# Reshaping a Helical Minibinder on an Acidic, Leucine-Rich Target Surface

The surface covered here is a ridge of mixed character. Along one target helix, the acidic residues D15, E18 and D22 lie among the nonpolar L16, L19, L20 and V23. Beside that helix, the chain runs through P105, F106, R107 and L108, adding a greasy patch and a positive charge. A binder for this surface must therefore satisfy charge and bury nonpolar side chains at the same time.

The target is a two-component system response regulator from Stenotrophomonas, a member of a family of bacterial signalling proteins. The sequence used may be one domain of it.

Target sequence: MSTPIRVLLVEDQEDLRELLADVIQGAGAEVRTAETANAAMALLREGYRCDVLFSDIHMPGTLSGADLASYVQRTLPEATVILASGHPRFQLAPLPAGTLFLQKPFRLNQFMELIQPRA

The binder is a helical minibinder of 75 residues.

Starting binder: SRREREIERQRAFQLRLIRRFERRIDRRARRGGEDAERIARFYRRVLDTLIRKVESGGLDEDEVFQALMALLRAR

Predicted complex (target, then binder):
């Protein structure tokens, strides 16, 4: 019996956050949600460990998804970090090295391929 | 058969996504007054159509996901 992957999902839009959480759970993964990068950072600093961080880049608050990405890459180097934006990659400031990018709107297959271990 | 069980599992997952989305729409409509309820009735008609298509095997998981995402953008 394998341990399910643990996903930290950071999304400020309630309905989208809930939809993506349902998708993650339906795929057999565990999900923890946060509405802001600040809330997600608090979870991480309190000891929550994730296998995958999926976060919007821009959200209300003082921290961004890029701040989360940098923290996770430093503290959980085996974790997969995925940043999402409604803007195409070329319009964004450089993302932390090693992060994966997903442009909104995205297809379910794109999302699922990034959050699951590859063969 | 294994194929039949997989199809049934996928269908159940799709229906669960649609029904949870429907509950969220209904919850919001109860808080938002007559205009929100009119919008929710339109979304419910779309969701009912999605349910029928899923039950008939006419949609895959990505098509359901895309339809739900489109409804979120239309608000």
């Amino acid at each position: 019996m394998s341990t399910p992957i643990r996903v930290l999902l950071v999304e400020d839009q309630e309905d989208l956050r809930e939809l993506l959480a349902d998708v993650i759970q339906g795929a057999g993964a565990e999900v923890r949600t946060a509405e802001t990068a600040n809330a997600a950072m608090a979870l991480l600093r309190e000891g929550y460990r994730c296998d995958v961080l999926f976060s919007d880049i821009h959200m209300p608050g003082t921290l961004s998804g890029a701040d989360l990405a940098s923290y996770v890459q430093r503290t959980l180097p085996e974790a997969t970090v995925i940043l999402a934006s409604g803007h195409p990659r070329f319009q964004l400031a450089p993302l932390p090295a090693g992060t994966l990018f997903l442009q909104k709107p995205f297809r379910l297959n794109q999302f699922m391929e990034l959050i699951q271990p590859r063969a | 058969s294994r194929r039949e069980r997989e199809i049934e599992r996928q269908r159940a997952f799709q229906l669960r996504l649609i029904r949870r989305f429907e509950r969220r729409i209904d919850r919001r409509a109860r808080r938002g007054g007559e205009d929100a309820e009119r919008i929710a009735r339109f979304y419910r008609r779309v969701l009912d159509t999605l349910i029928r298509k899923v039950e008939s095997g006419g949609l895959d998981e990505d098509e359901v996901f895309q339809a739900l995402m489109a409804l979120l953008r239309a608000r």

In the starting model, helices 1 and 3 of the binder faced the target. Helix 1 supplied F13 and L17, which packed near V23, and a row of arginines, R20, R24, R27 and R28, which paired with the acidic residues. Helix 3 supplied F65, L68, M69 and L72 for nonpolar contact, and D62, which paired with the target's R107. The last residue, R75, formed a salt bridge with D15.

Structures and binding effects alike were computed by a model, not measured in a laboratory. All substitutions below are in the binder, and each mutant is compared with the best design so far.

## R20→P and F65→I

The mutant with R20→P and F65→I was predicted to fall far behind the best design so far, which stayed unchanged. R20, on helix 1, had packed against the target's D22 and formed a salt bridge with it. F65, on helix 3, had reached L20, V23, F106, R107 and L108. The model gave no dependable placement for either new side chain, so the contacts cannot show what replaced these. Proline cannot carry arginine's positive charge, which may have contributed, but the two substitutions were not separated.

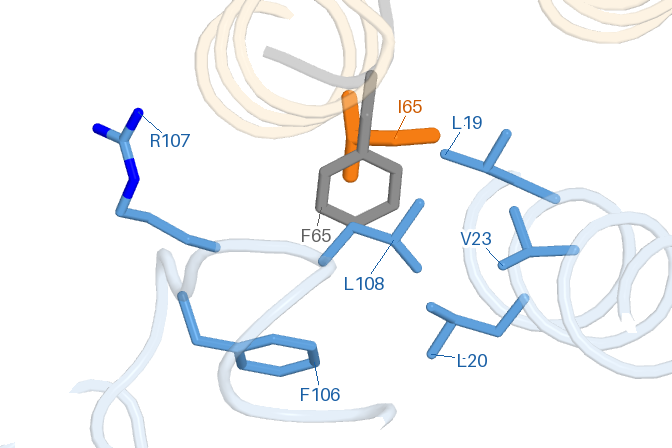
Close-up of F65→I, with the old side chain in gray, the new one in orange and the target's L19, L20, V23, F106, R107 and L108 in blue. The close-ups each come from a single predicted structure, whose polar contacts are dashed; the discussion ignores those that don't recur across predictions.

## E61→Q

Carrying E61→Q, the mutant was predicted to hold the target about as firmly as the best design so far, and it was not carried forward. E61 sits on helix 3, at the edge of the interface, where it had only grazed the target's L108. The neutral glutamine packed against that leucine in the model. This extra contact brought no clear predicted gain, perhaps because a polar side chain has little to offer a leucine.

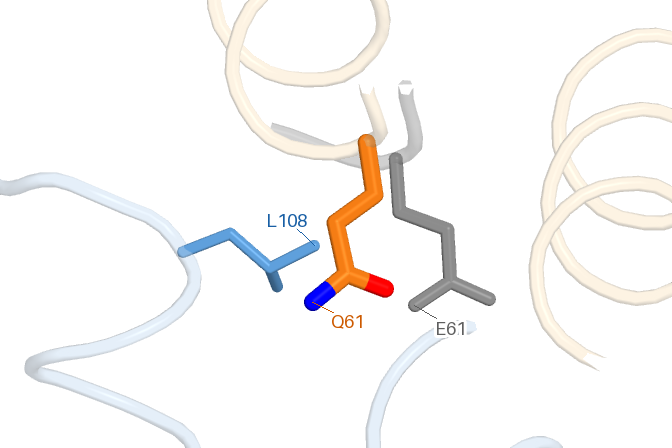
Close-up of E61→Q beside the target's L108.

## F13→Y and R24→N

Probably, F13→Y and R24→N together left the binder gripping the target less tightly, and the best design so far was kept. Both positions are on helix 1. F13 had packed against V23 and G26 of the target. R24 had packed on E18, formed salt bridges with E18 and D22, and hydrogen-bonded to the backbone of E18. Neither replacement could be placed with confidence. Asparagine has no charge to offer the two acids, a plausible source of the loss, though tyrosine's added hydroxyl may also have mattered.

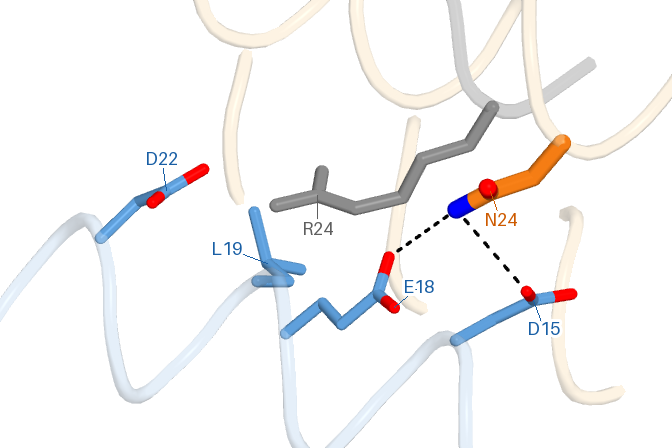
Close-up of R24→N near the target's D15, E18, L19 and D22.

## R20→I, D62→S and L72→Q

The mutant with R20→I, D62→S and L72→Q was predicted to bind far worse than the best design so far, which again remained in place. R20 had paired with the target's D22. D62, on helix 3, had formed a salt bridge with R107 and a hydrogen bond to the backbone of L108. L72, near the end of the same helix, had packed on D15 and L16. No trustworthy pose emerged for the new side chains. Two charged residues had become neutral, which probably hurt on so charged a surface, but the share of each substitution is unknown.

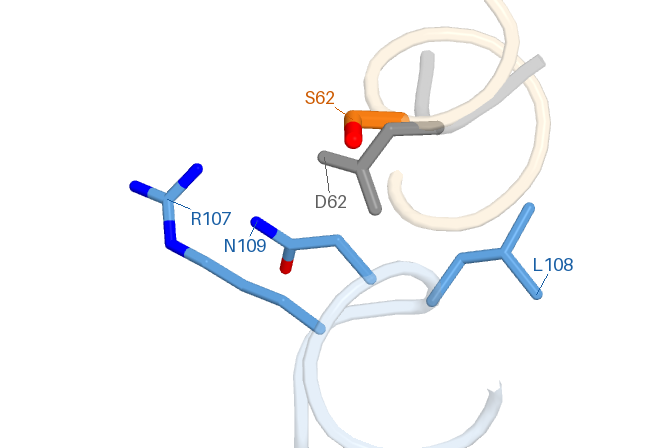
Close-up of D62→S near the target's R107, L108 and N109.

## S56→A and L72→V

Carrying S56→A and L72→V, the mutant was predicted to attach to the target far more firmly, and it became the best design so far. S56, on helix 2, had no steady contact with the target, and neither did the alanine that replaced it. At position 72, valine packed on the target's D15 and L16, just as leucine had. The listed contacts therefore do not explain so large a gain. Valine's smaller size may have suited the site, but the two substitutions came together and cannot be credited separately.

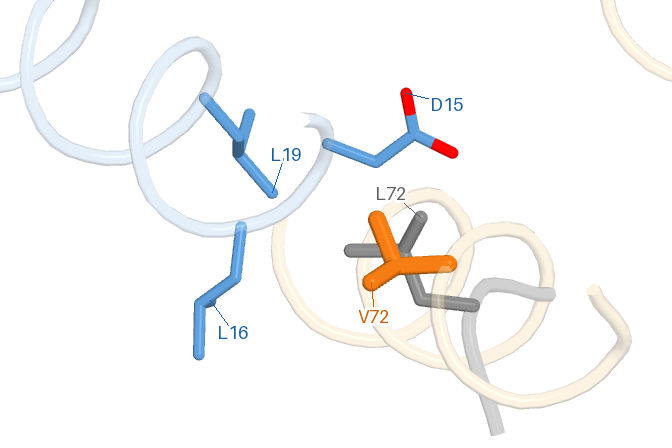
Close-up of L72→V near the target's D15, L16 and L19.

## Q14→M, V72→A and R75→Q

Probably, Q14→M, V72→A and R75→Q together left the binder holding the target more tightly, and this mutant became the best design so far. Position 14, on helix 1, made no steady target contact before or after. At position 72, the still smaller alanine kept its packing on D15 and L16. At the end of the chain, R75 had formed a salt bridge with D15, which Q75 exchanged for a hydrogen bond to the same residue. Elsewhere, F21 now packed on D15 and M69 on F106. Those new nonpolar contacts may have helped, but the gain belongs to the set of three.

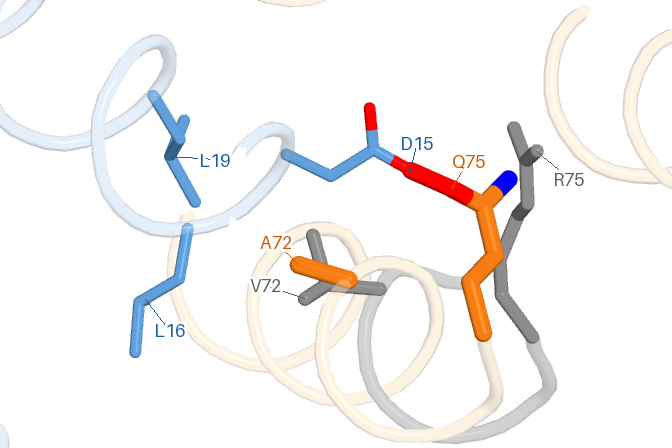
Close-up of V72→A and R75→Q near the target's D15, L16 and L19.

## F13→Y, R28→Q and L68→I

The mutant with F13→Y, R28→Q and L68→I was predicted to lag far behind the best design so far, which was retained. On helix 1, F13 had packed on the target's V23 and G26, while R28 had formed salt bridges with E14 and D15. On helix 3, L68 had packed on L19. The model could not settle the new side chains, so their contacts are unknown. Glutamine can form hydrogen bonds but has no positive charge to set against two acids, which may explain part of the drop.

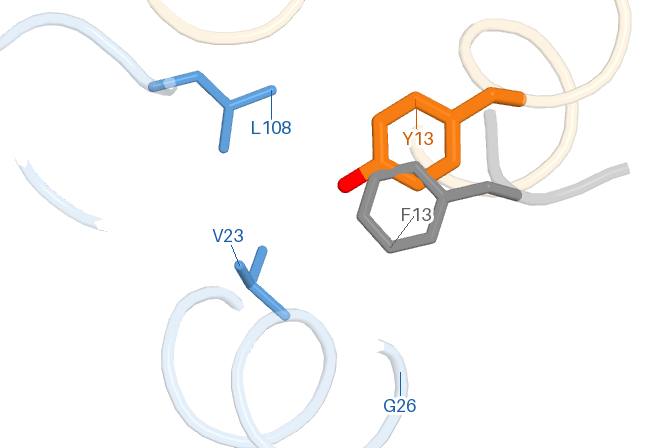
Close-up of F13→Y near the target's V23, G26 and L108.

## R24→K and F65→M

Carrying R24→K and F65→M, the mutant was predicted to grip the target much less firmly, and it was set aside. R24 had packed on the target's E18 and paired with D22. F65 had lain against L20, V23, F106, R107 and L108. Lysine keeps the positive charge and methionine is still nonpolar, so both substitutions look mild on paper. Neither came with a reliable pose. Methionine lacks the flat aromatic ring of phenylalanine, and that may have mattered, but R24→K changed at the same time.

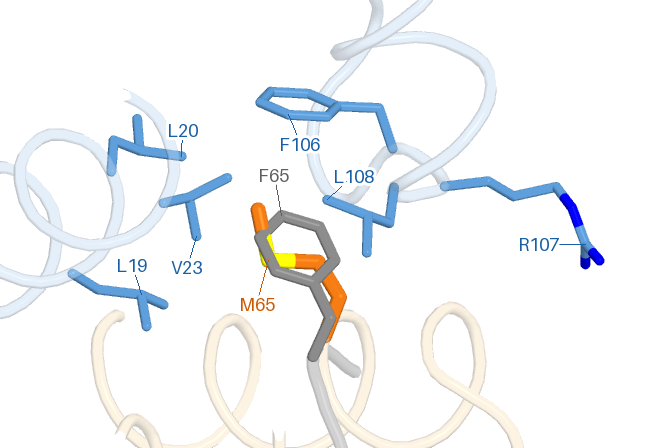
Close-up of F65→M near the target's L19, L20, V23, F106, R107 and L108.

## R73→M

Probably, R73→M left the binder holding the target more tightly, and the mutant became the best design so far. In the preceding model, R73, on helix 3, had only brushed the target's K104. M73 packed on both K104 and P105. M69 also gained packing on K104 while losing it on L19, and R24 gained a salt bridge with D15. F13 gave up its contact with G26. A likely reason is that methionine removed a positive charge from beside the lysine and offered a nonpolar chain instead. Since nothing else was changed, the predicted gain belongs to this substitution.

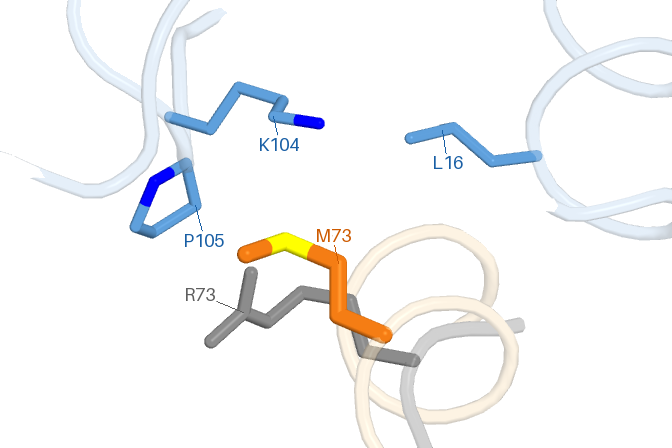
Close-up of R73→M near the target's L16, K104 and P105.

## A72→V

The mutant with A72→V was predicted to underperform the best design so far, which stayed as it was. Valine still packed on the target's D15 and L16, and the binder's backbone at position 72 gained a hydrogen bond to Q13. Against that, M69 lost its packing on K104. The local contacts alone would not have suggested a loss. The extra bulk of valine may have fitted less well here. This was the first test of position 72 on its own, and it favored alanine over valine in this setting.

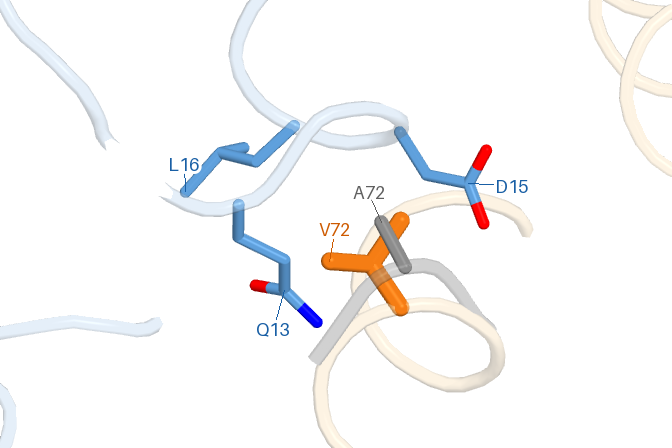
Close-up of A72→V near the target's Q13, D15 and L16.

## Q10→L, R20→T and Q75→M

Carrying Q10→L, R20→T and Q75→M, the mutant was predicted to attach far less firmly, and the best design so far was kept. Position 10, on helix 1, had no steady contact before or after. T20 scarcely met the target's D22, where R20 had packed and formed a salt bridge. M75 packed on D15 in place of Q75's hydrogen bond. R24 did gain a salt bridge with E18, and E61 gained packing on L108, but L17 lost its contact with L19. The lost charge pairing at D22 is a reasonable suspect, though not an isolated one.

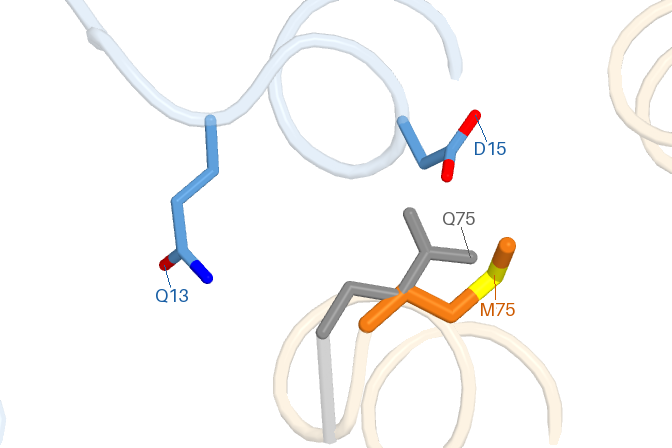
Close-up of Q75→M near the target's Q13 and D15.

## Q10→L, A72→V and Q75→M

Probably, Q10→L, A72→V and Q75→M together left the binder gripping the target much less tightly, and this mutant was not carried forward. L10 again made no steady contact. V72 kept its packing on D15 and L16, with a backbone hydrogen bond to Q13, and M75 packed on D15 instead of hydrogen-bonding to it. R28 lost its salt bridge with E14, and M69 its packing on K104. R24 and E61 gained contacts with E18 and L108. Trading a polar side chain for a nonpolar one beside an acid may have been unfavorable, but the effects cannot be untangled.

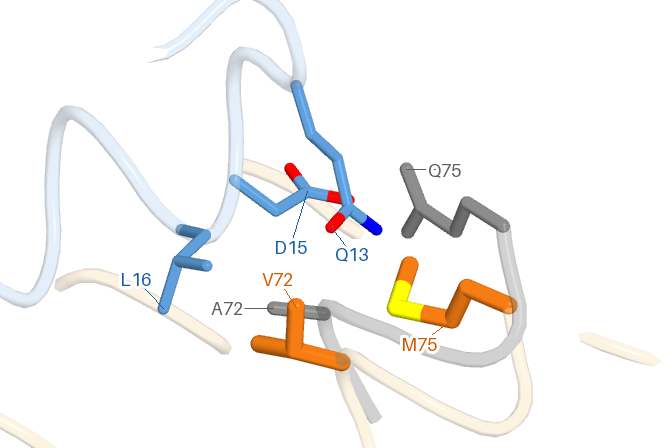
Close-up of A72→V and Q75→M near the target's Q13, D15 and L16.

## A29→L, D62→N and Q66→V

The mutant with A29→L, D62→N and Q66→V was predicted to do far worse than the best design so far, which remained. Position 29, on helix 1, lacked a steady contact throughout. N62 lost the salt bridge with the target's R107 but still packed on it, and hydrogen-bonded to the backbone of L108 and N109. V66 packed on R107, whereas Q66 had hydrogen-bonded to the backbone of F106. On helix 1, L17 lost contacts with L19 and D22, and F13 shifted from V23 to L108. Valine's side chain cannot form a hydrogen bond, one possible cause among several.

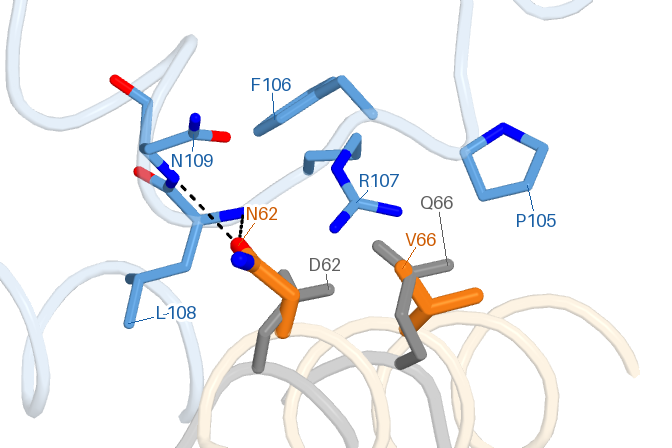
Close-up of D62→N and Q66→V near the target's P105, F106, R107, L108 and N109.

## M14→V, D62→N and Q75→M

Carrying M14→V, D62→N and Q75→M, the mutant was predicted to hold the target far less firmly, so it was dropped. Position 14 still touched nothing steadily. N62 again lost the salt bridge with R107 while keeping hydrogen bonds to the target's backbone, at L108 and N109. M75 packed on D15 without the earlier hydrogen bond. Q66 lost its hydrogen bond to the backbone of F106, although it had not been changed, while F13 gained packing on G26. Losing the negative charge opposite R107 probably cost something, but its share is unresolved.

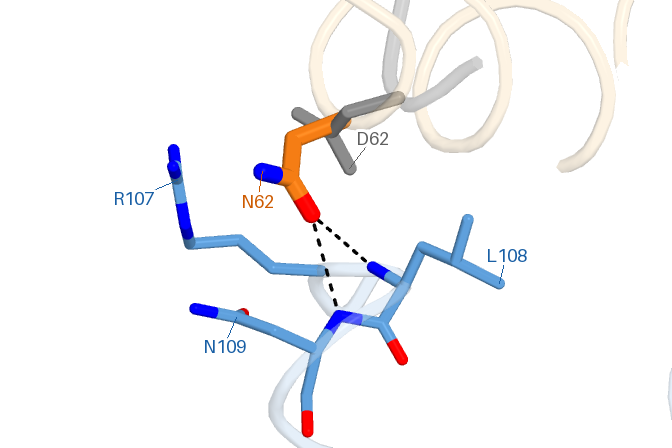
Close-up of D62→N near the target's R107, L108 and N109.

## R3→E and A72→V

Probably, R3→E and A72→V left the binder attached to the target less tightly, and the best design so far was unchanged. Position 3, near the start of helix 1, had no steady contact with either residue. V72 made the same local contacts as when tested alone, including the backbone hydrogen bond to Q13. Packing was lost between D62 and L108, M69 and K104, and M73 and P105. The result agrees with the earlier loss from A72→V alone, so valine's added bulk may again be involved. The effect of R3→E remains unknown.

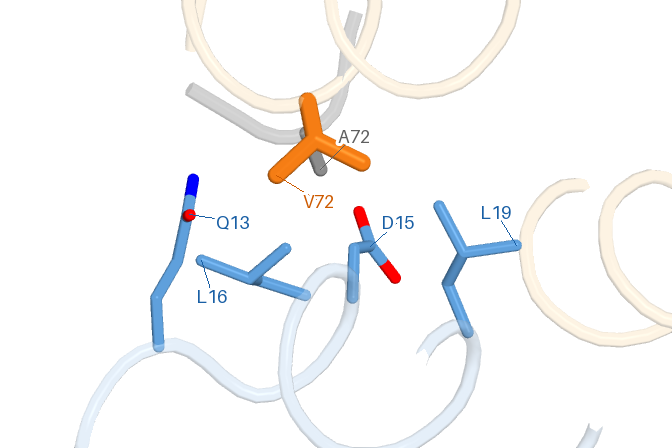
Close-up of A72→V near the target's Q13, D15, L16 and L19.

## R16→P and D62→N

The mutant with R16→P and D62→N was predicted to underperform the best design so far, which was kept. R16, on helix 1, had no steady target contact, and P16 had none either. N62 packed on R107 and hydrogen-bonded to the backbone of L108 and N109, but the salt bridge with R107 was gone. R24 also lost its salt bridge with D15. The missing charge at position 62 may have weakened the pairing with R107. Proline is often disruptive within a helix, however, so the blame cannot be assigned.

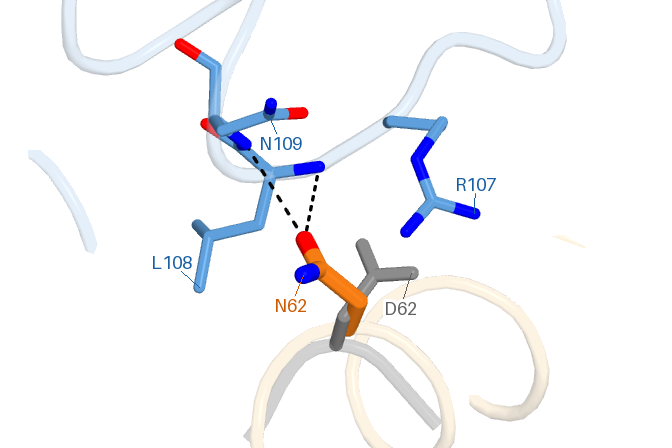
Close-up of D62→N near the target's R107, L108 and N109.

## L17→F, R28→M and A72→Y

Carrying L17→F, R28→M and A72→Y, the mutant was predicted to attach much less firmly, and the best design so far stood. F17 packed on E18, L19 and D22 but lost V23. M28 made no steady contact, where R28 had formed salt bridges with E14 and D15. Y72 packed on D15 and L19 rather than L16, and its backbone hydrogen-bonded to Q13. Nearby arginines re-paired: R16 with D22, and R20 with E18. The loss of positive charge at position 28 is a plausible contributor, alongside two larger side chains whose effects were not isolated.

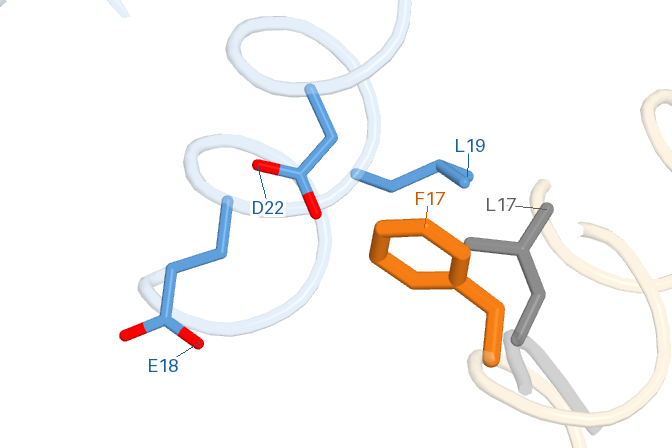
Close-up of L17→F near the target's E18, L19 and D22, with the old binder laid onto the new pose.

## R28→E

Probably, R28→E left the binder holding the target less tightly, and the best design so far was retained. R28 had formed salt bridges with the target's E14 and D15. The glutamate put a negative charge close to E14, which is also negative. Repulsion in place of attraction is the likely reason. As the only substitution, it ties the predicted loss directly to this position.

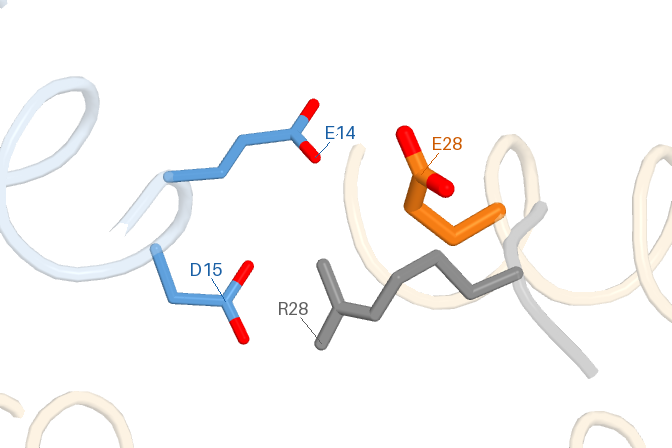
Close-up of R28→E near the target's E14 and D15.

## F65→I

The mutant with F65→I was predicted to fall far short of the best design so far, which was not replaced. F65 had packed on L19, L20, V23, F106, R107 and L108. I65 kept only V23 and L108. On helix 1, F13 exchanged V23 for G26, L17 lost L19, and F21 lost D15, while R24 gained a salt bridge with E18. Isoleucine is smaller and has no aromatic ring, so it probably could not cover the same surface. Here the large predicted loss belongs to F65→I alone.

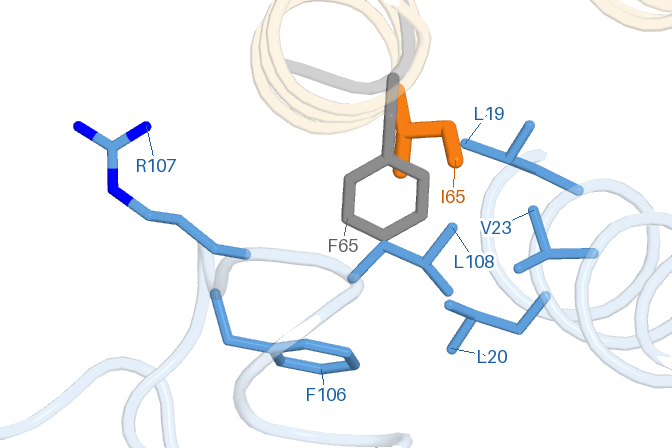
Close-up of F65→I near the target's L19, L20, V23, F106, R107 and L108.

## The Final Design

The overall best was the mutant that had gained R73→M. Relative to the start, it carried Q14→M, S56→A, L72→A, R73→M and R75→Q, and it was predicted to bind far better.

Final binder: SRREREIERQRAFMLRLIRRFERRIDRRARRGGEDAERIARFYRRVLDTLIRKVEAGGLDEDEVFQALMALAMAQ

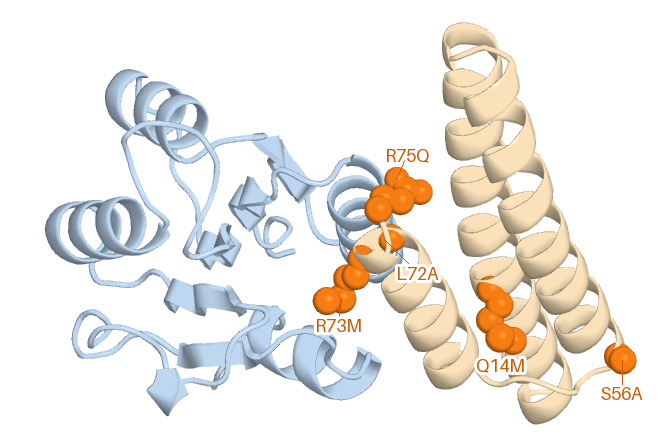
The whole final complex, with the target in pale blue, the binder in pale orange and the side chains that differ from the start as orange spheres.

## What This Target Wants from a Binder

The predictions favor a large aromatic side chain at position 65, in the middle of the interface. Phenylalanine there spans the target's L19, L20, V23, F106, R107 and L108, and isoleucine alone brought a large predicted loss. Methionine also did badly, though alongside another change.

They also favor positive charge on helix 1, facing the acidic residues. R28 pairs with E14 and D15, and reversing its charge was predicted to hurt. R20 and R24 serve D22, E18 and D15. Every mutant that altered either one fared worse, but always with other substitutions, so their individual worth is likely rather than shown. The same caution applies to D62, whose negative charge faces R107, and to F13, L17, Q66 and L68.

Near the end of helix 3, the preferences change. Position 72 favors a small side chain: alanine was predicted to beat valine in a direct test, while the larger leucine, glutamine and tyrosine were never tested alone. Position 73 favors a nonpolar, uncharged chain, since methionine can lie against K104 and P105 where arginine added a like charge. At position 75, glutamine's hydrogen bond to D15 belongs to the best design, and both mutants with methionine there did much worse, in company with other changes.

The things to avoid, then, are negative charge near E14, positive charge beside K104, a shrunken side chain at position 65 and added bulk at position 72. Contacts alone are an incomplete guide: A72→V gained a hydrogen bond and was still predicted to bind less well.